The target is a Clp protease N-terminal domain-containing protein from Rhodococcus.

Target sequence: MQRPHPMGATVFERFTDQARRTVVLASETARAHHHDYLGTEHILLGLIREDDGAAARALESFDVSEAVIDSRLTTGYGEPARSGHIPFNRHARRILEQSLREPSLLGHERIGTEQILLALVDDRESTGARLLGEVLPVDFDQLRQHILREGTSKGYPQSWGWSRHTSPTSG

Starting binder sequence: MPKLTERRMEAYSMFLFFRLENPSLTDNLSPEDFEALIEIMEELVDQGASPEEYYAELERFFA

The two are predicted to dock like this:
């Protein structure tokens, strides 16, 4: 039988390299904080630490840095997490699954870090969304509009299509 | 960036997405078993394995 589910395999391929790295960086962040779960606060830090991702650039434009968020995370009491898996909590699973179900939100073929960030801010009750809201100088609607504007302008022929059409020959 | 990192990043990310779909399978995964699995998956990365081959290995490991 043909398994469209490859499901995990197919799902994996739908994420950009930056989005995939975000999840690994989140797991390492949870380990560094001695947490036995991987939550949206760790994903938020992974998004910031993935410098090549659109989410990091959006957060940087609003002065949200790794240091600002990391200083707000507690460190667990107990032994540091050993090498190994750290399970997702419910909120982290939800935002990753939600980003998969919103494929046309920005018209992008693959799910990038910005789509994970959009899903994160939609999960307002999660720790990551709460921490981001404490430091973000604008509300989540403005952040969303910024992300959508950047994605939309890249997708619309007006700005980037025009640049390609003018072809940089002398003009 | 290559370090740890391209191959281990890919192996780890594949495992993490597998766990996203199979949260209960990892309740008893020891750190030793995790390390062994990641090393196997890193070898698959070095061999140019497809994501489908990764998932097949993960399913077999947890079968």
């Amino acid at each position: 039988m043909q398994r469209p589910h490859p499901m995990g395999a197919t799902v994996f391929e739908r994420f950009t390299d930056q989005a995939r790295r975000t999840v690994v960086l989140a797991s390492e962040t949870a380990r560094a904080h001695h947490h036995d779960y991987l939550g949206t606060e760790h994903i938020l830090l992974g998004l910031i630490r993935e410098d090549d991702g659109a989410a990091a650039r959006a957060l940087e434009s609003f002065d949200v840095s790794e240091a600002v968020i990391d200083s707000r995370l507690t460190t667990g009491y107990g032994e540091p997490a050993r090498s190994g898996h750290i399970p997702f909590n419910r909120h982290a699973r939800r935002i990753l699954e939600q980003s998969l179900r919103e494929p046309s939100l920005l018209g992008h073929e693959r799910i990038g870090t910005e789509q994970i960030l959009l899903a994160l801010v939609d999960d307002r009750e999660s720790t990551g969304a709460r921490l981001l809201g404490e430091v973000l100088p604008v509300d989540f609607d403005q952040l969303r509009q910024h992300i959508l504007r950047e994605g939309t302008s890249k997708g619309y022929p007006q700005s980037w299509g025009w640049s390609r059409h003018t072809s940089p020959t002398s003009g | 960036m290559p370090k740890l990192t391209e191959r281990r990043m890919e192996a780890y990310s594949m495992f993490l997405f597998f766990r996203l779909e199979n949260p209960s399978l990892t309740d008893n995964l020891s750190p030793e078993d995790f390390e062994a699995l990641i090393e196997i998956m890193e070898e698959l990365v070095d061999q140019g394995a497809s994501p489908e081959e990764y998932y097949a290995e993960l399913e077999r490991f947890f079968a």

Every structure and outcome here is a computed prediction about the interface, with nothing measured at the bench.

## Round 1: positions 13 and 59

Problem: Does the binder lose predicted affinity when we mutate S to T at position 13 and E to S at position 59?

Solution: Yes, predicted affinity is lost. The binder's S13 rests against target R20, while E59 only grazes target H5. The variant cannot be placed reliably on the target. Threonine's extra methyl may crowd a snug site, but the two mutations cannot be separated. The starting design remains the template, the best design so far, on which each round builds.

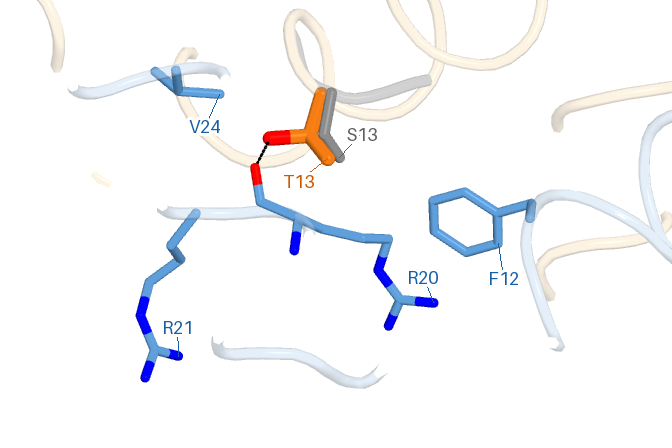
S to T at binder position 13 near target F12, R20, R21 and V24, with the old side chain gray, the new one orange and target residues blue. In every panel, a dashed line is a polar contact in that particular model; a bond that most other predictions lack is treated as absent in the text.

## Round 2: positions 16 and 59

Problem: Would L to Y at position 16 and E to Q at position 59 change how strongly the binder is predicted to bind?

Solution: Essentially no, so the template stays. L16, in the binder's first helix, packs against target V23 and V24. Tyrosine trades V24 for target S27 and F88, and hydrogen bonds to S27 and the I86 backbone. Binder Q59 finds no lasting partner. The binder shifts, adding contacts with target V11 and F12 but losing others with G8, A9 and H85, and its R19 nears the like-charged target R93. Gains and losses plausibly cancel.

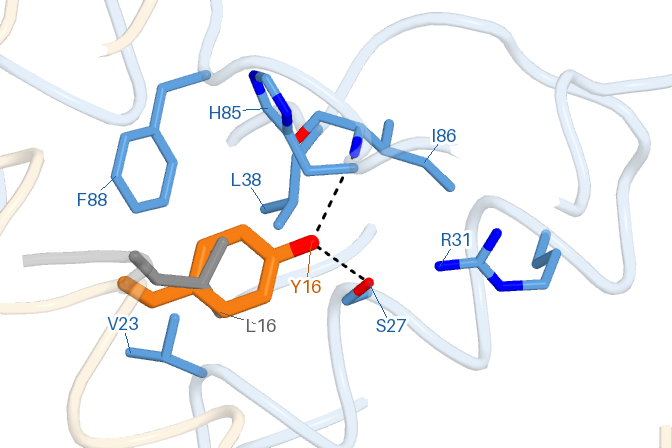
L to Y at binder position 16, with target V23, S27, I86 and F88.

## Round 3: positions 20 and 51

Problem: Explain whether L to S at position 20 with P to K at position 51 gains or loses predicted affinity relative to the template.

Solution: It loses predicted affinity and is dropped. The binder's L20 lies against target R93 and L96, and its P51, in the fourth helix, against target F12 and E13. The variant's placement is uncertain. Both mutations put polar groups where nonpolar side chains were packing, so either could be responsible.

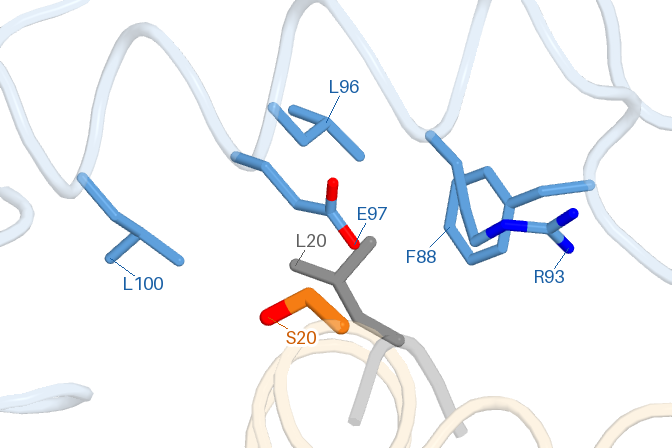
L to S at binder position 20, with target F88, R93 and L96.

## Round 4: positions 14 and 20

Problem: With M to F at position 14 and L to K at position 20, does the binder retain less predicted affinity than the template?

Solution: Yes, it retains less, and no dependable binding arrangement emerges. Phenylalanine may be too bulky where binder M14 meets target F12. Lysine at binder position 20 would bring a positive charge toward target R93 and suit L96 poorly. Both replacements of L20 accompany a loss, though neither is tested alone.

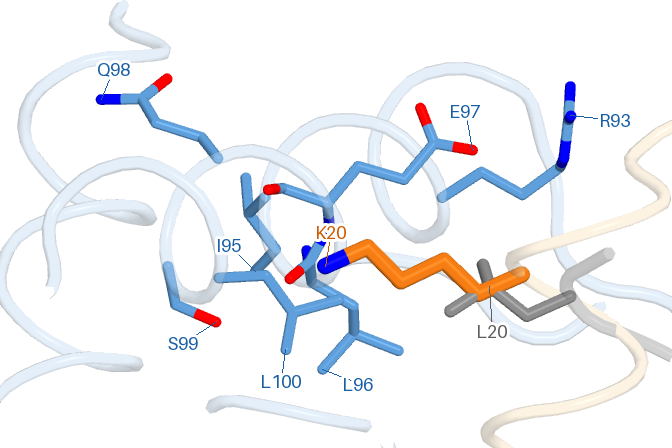
L to K at binder position 20, overlaid on the earlier pose, with target R93, L96 and E97.

## Round 5: positions 12 and 22

Problem: Does Y to M at position 12 with N to Q at position 22 cost the binder predicted affinity?

Solution: No, it gains predicted affinity, and both mutations enter the template. Binder residue 12 packs against target V24 before and after, and loop residue 22 has no stable target contact in either form. Binder Y55 even loses touch with target A9. Flexible methionine may fit the valine more comfortably, but the contacts do not explain the gain or assign it to either mutation.

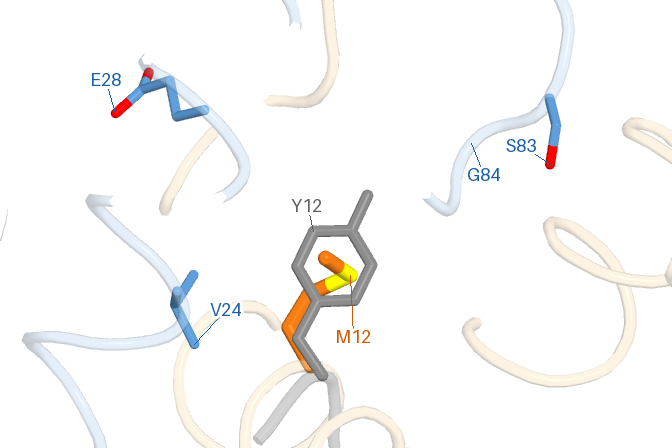
Y to M at binder position 12, with target V24, E28, S83 and G84.

## Round 6: position 13

Problem: Would S to A at position 13 leave the binder binding any differently from the template?

Solution: Yes, it is predicted to bind more weakly, so serine stays. The binder's S13 packs against target R20, whereas alanine only brushes target F12, R20 and V24. Together with the threonine in round 1, this suggests a closely fitted site where serine has about the right size and shape.

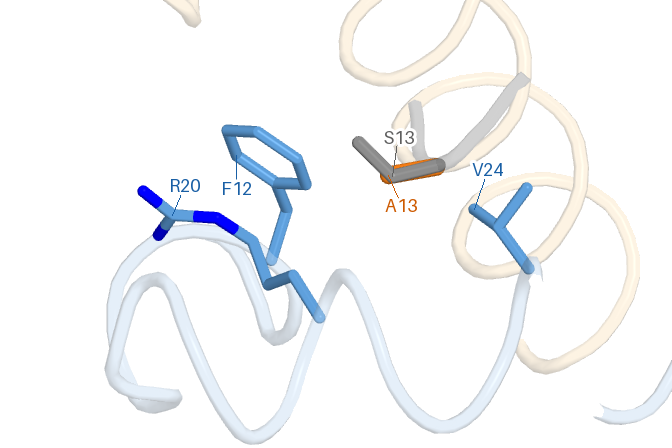
S to A at binder position 13, with target F12, R20 and V24.

## Round 7: position 9

Problem: Explain whether M to Y at position 9 raises or lowers predicted affinity.

Solution: It lowers predicted affinity, and methionine is kept. The binder's M9 reaches across target R21, V24 and L25. Tyrosine holds on to the first two but misses L25. A flexible, nonpolar chain probably follows this helical surface better than a flat ring does.

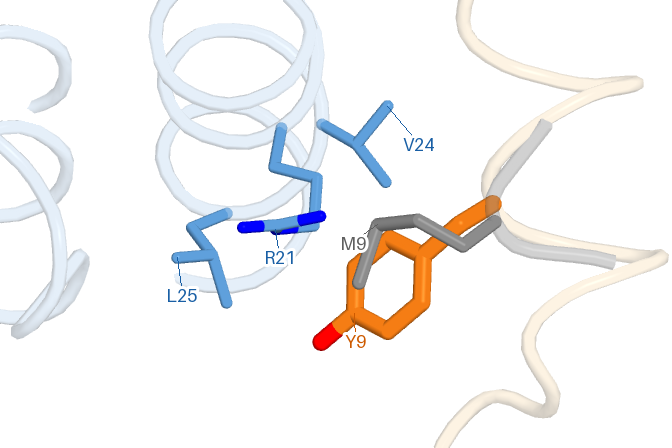
M to Y at binder position 9, with target R21, V24 and L25.

## Round 8: positions 4 and 21

Problem: Does the variant with L to W at position 4 and E to G at position 21 hold less predicted affinity than the template?

Solution: Yes, it holds less and is set aside. The binder's L4, in the opening loop, leans on target E28, and its E21 meets target V11. Where the variant sits is unclear. Tryptophan adds considerable bulk, while glycine removes a side chain and may loosen the end of the first helix.

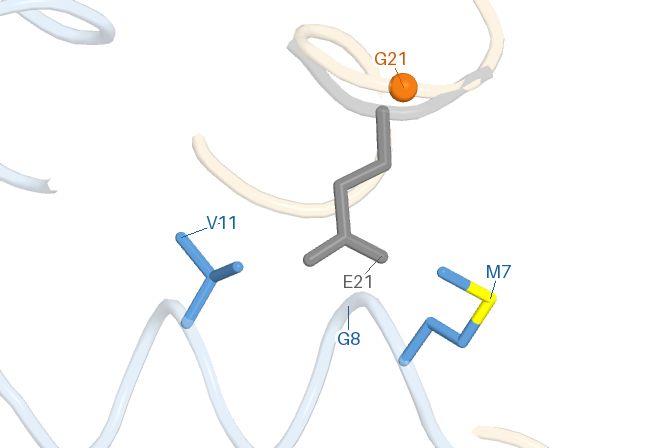
E to G at binder position 21, with target M7, G8 and V11.

## Round 9: position 14

Problem: Does the binder lose predicted affinity with M to P at position 14?

Solution: No, predicted affinity rises by a large margin, and this becomes the template. Like methionine, the proline packs against target F12, but now binder P51 and Y54 join in on that ring. Proline usually disrupts helices. Here its compact shape, or a bend it introduces, may let the fourth helix close around F12.

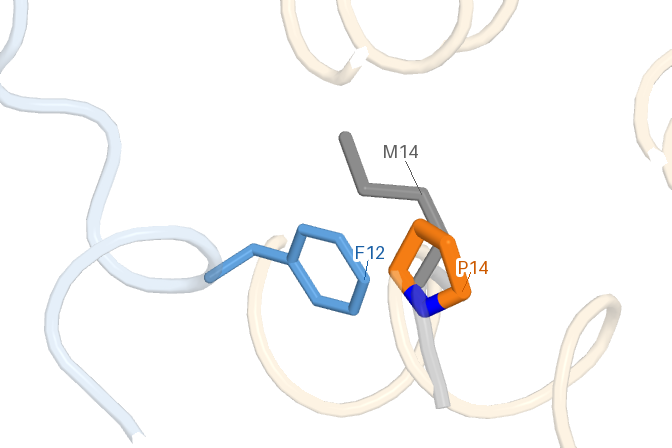
M to P at binder position 14, with target F12.

## Round 10: positions 26 and 27

Problem: Would T to V at position 26 and D to G at position 27 alter predicted binding?

Solution: Yes, it weakens, so neither is kept. In the binder's second helix, T26 skims target H85 and the D27 backbone hydrogen bonds to it. Both contacts vanish, along with a backbone hydrogen bond from binder L29 to H85 and the packing of binder R19 on target F88. Binder F15 and R19 now meet H85, apparently without compensating. The mutations may disturb the backbone shape that holds this histidine.

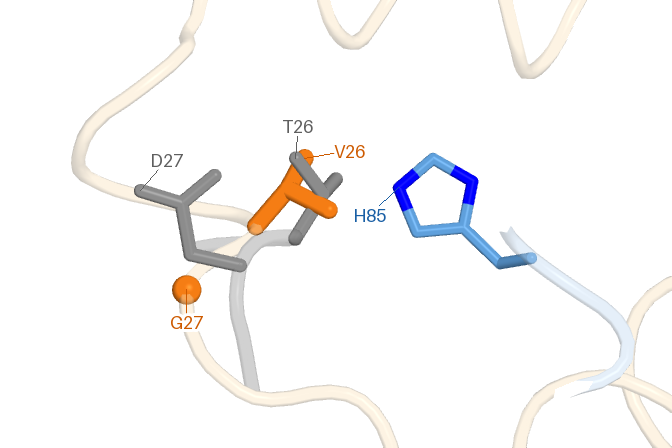
T to V at binder position 26 and D to G at position 27, with target H85.

## Round 11: positions 16 and 35

Problem: Explain whether L to Q at position 16 with E to K at position 35 gains or loses predicted affinity.

Solution: It loses a great deal of predicted affinity, and the template stands. No trustworthy complex is modelled. Polar glutamine is probably a poor substitute for binder L16 against target V23 and V24, where tyrosine at least offered a ring. Binder E35 lies just within reach of target R82 and S83, so reversing its charge could also hurt.

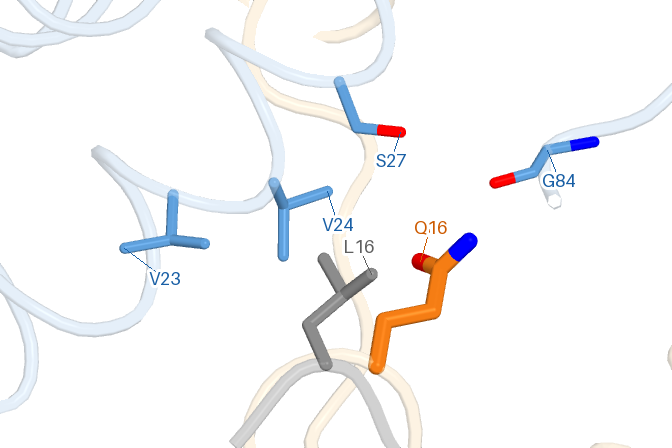
L to Q at binder position 16, overlaid on the earlier pose, with target V23, V24 and S27.

## Round 12: positions 12 and 28

Problem: After M to Q at position 12 and N to I at position 28, does the binder retain less predicted affinity?

Solution: Yes, far less, and the variant is discarded with its placement unresolved. Glutamine is about as long as binder M12 but would offer target V24 a polar amide. Binder N28 only fleetingly meets target H85, though isoleucine could reshape its loop. Either change might account for the loss.

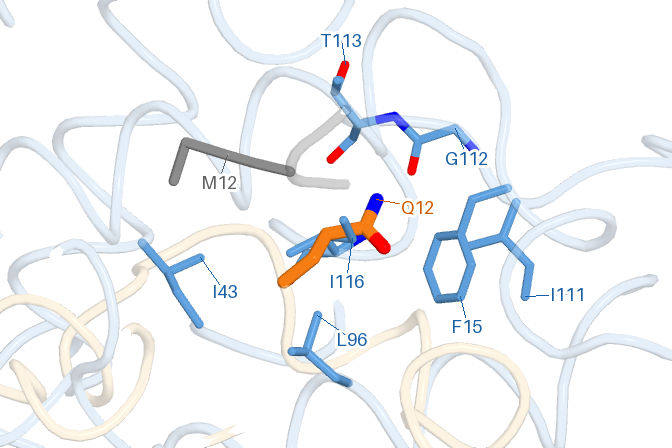
M to Q at binder position 12, overlaid on the earlier pose, with target F15, I43 and L96.

## Round 13: positions 9 and 29

Problem: Is predicted affinity lost with M to N at position 9 and L to Y at position 29?

Solution: Yes, the predicted loss is large, and the template is unchanged. The variant has no convincing docked position. Short, polar asparagine is unlikely to span target R21, V24 and L25 as binder M9 does. Binder L29 both packs against target H85 and hydrogen bonds to it through the backbone, an arrangement a larger ring may upset.

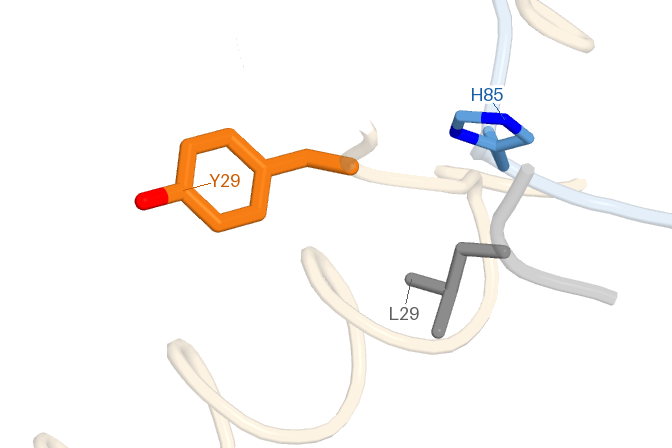
L to Y at binder position 29, overlaid on the earlier pose, with target H85.

## Round 14: positions 17 and 19

Problem: Would F to I at position 17 and R to F at position 19 make the binder bind any differently?

Solution: Yes, it is predicted to bind far more weakly, and both are rejected. The binder's F17 nestles among target V11, F12, F15, R20 and V23. Its R19 hydrogen bonds to the target's I86 backbone and lies along P87 and F88. The variant's structure is too uncertain to read, but isoleucine may underfill the F17 pocket, and a stiff ring may fit poorly at 19.

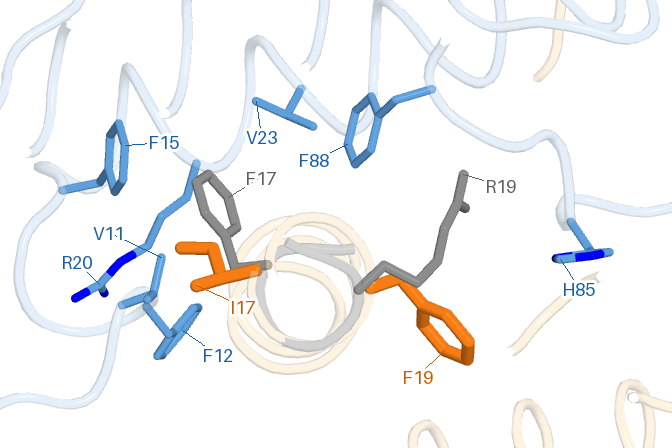
F to I at binder position 17 and R to F at position 19, overlaid on the earlier pose, with target F12, F15, V23 and F88.

## Round 15: positions 14 and 17

Problem: Explain whether P to I at position 14 with F to V at position 17 raises or lowers predicted affinity.

Solution: It lowers predicted affinity sharply, so the template stays. Isoleucine loses proline's contact with target F12, and valine keeps most of the F17 pocket but falls short of target V23. Binder E21 also loses its hydrogen bond to the target's V11 backbone, while binder R19 picks up target H85. Both mutations seem to loosen the fit around the same patch.

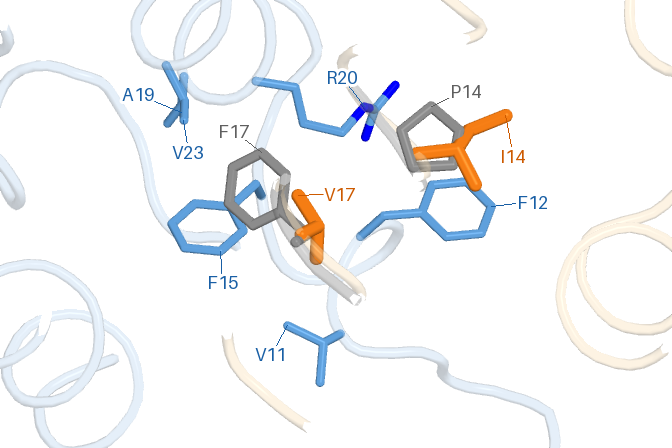
P to I at binder position 14 and F to V at position 17, with target V11, F12, F15 and V23.

## Round 16: positions 19 and 51

Problem: With R to A at position 19 and P to A at position 51, does the binder retain less predicted affinity than the template?

Solution: No, it holds far more, and both mutations are carried forward. Binder A19 gives up arginine's hydrogen bond to target I86 and only grazes H85 and F88. Binder A51 keeps proline's contacts with target F12 and E13. The binder shifts, releasing target V11 while its F15 meets target H85 and its Y55 meets target G8 and A9. Removing a long, charged side chain may let it settle better, but the change at 51 could matter as much.

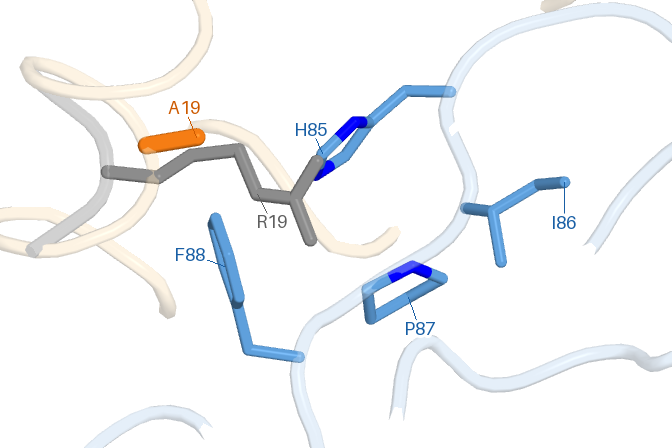
R to A at binder position 19, with target H85, I86, P87 and F88.

## Round 17: position 55

Problem: Does Y to D at position 55 cost the binder predicted affinity?

Solution: No, predicted affinity is about preserved, and the template keeps its tyrosine. The binder's Y55 covers target G8, A9 and F12, whereas aspartate makes only glancing contact with target R3. The ring's packing apparently adds little, or a weak attraction to R3 offsets its loss.

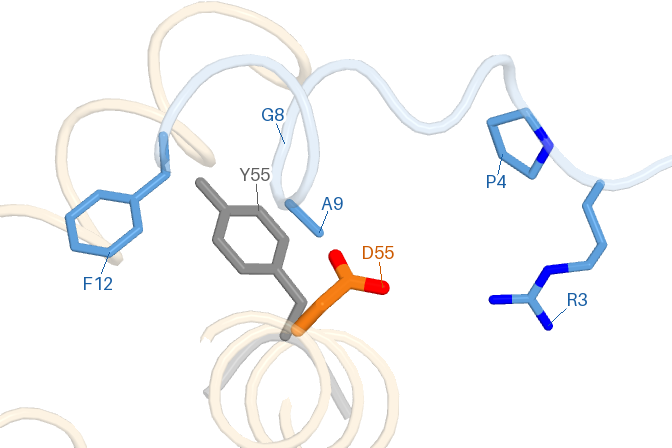
Y to D at binder position 55, with target R3, G8, A9 and F12.

## Round 18: positions 12 and 55

Problem: Would M to Y at position 12 and Y to E at position 55 leave the binder binding any differently?

Solution: Yes, it is predicted to bind more weakly, and the template stands. Binder Y12 still packs against target V24 and adds hydrogen bonds to target S27 and R31, while binder E21 regains target V11. Binder E55 abandons target G8, A9 and F12, just brushing T10. Since aspartate is tolerated at 55, suspicion falls on the tyrosine at 12, in line with round 5, although neither round isolates it.

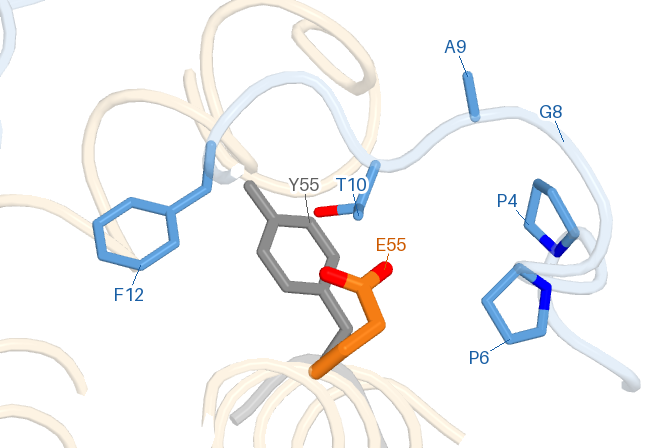
Y to E at binder position 55, with target G8, A9, T10 and F12.

## What the target wants

The best design comes from round 16 and is predicted to bind far better than the start. It carries Y to M at position 12, M to P at position 14, R to A at position 19, N to Q at position 22 and P to A at position 51.

Final binder sequence: MPKLTERRMEAMSPFLFFALEQPSLTDNLSPEDFEALIEIMEELVDQGASAEEYYAELERFFA

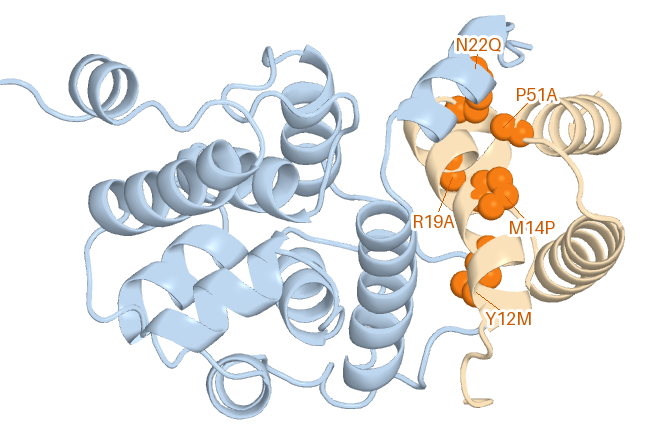
The final complex, with the target pale blue, the binder pale orange and the side chains that differ from the start as orange spheres.

The predictions favor a largely nonpolar face on the binder's first helix. Binder M9, M12 and L16 surround target V24, F17 fills the pocket between target F12, F15, R20 and V23, and L20 covers target F88, R93 and L96. Binder E6 adds a salt bridge to target R21, and binder F15 and F34 meet target H85.

Compact residues are favored in between: serine at binder position 13, against target R20, and proline at 14, which shares target F12 with binder A51 and Y54. Proline at 14 is the only mutation shown to help alone. Alanines at 19 and 51 are favored as a pair, and position 55 tolerates aspartate.

The predictions argue against tyrosine at 9 and alanine at 13. Less directly, because these come from paired mutations, they discourage polar replacements at 9, 12, 16 and 20, smaller branched side chains at 17, and disturbing binder residues 26 to 29 beside target H85. Extra hydrogen bonds are no guarantee of improvement here, where close, well-shaped packing appears to matter more.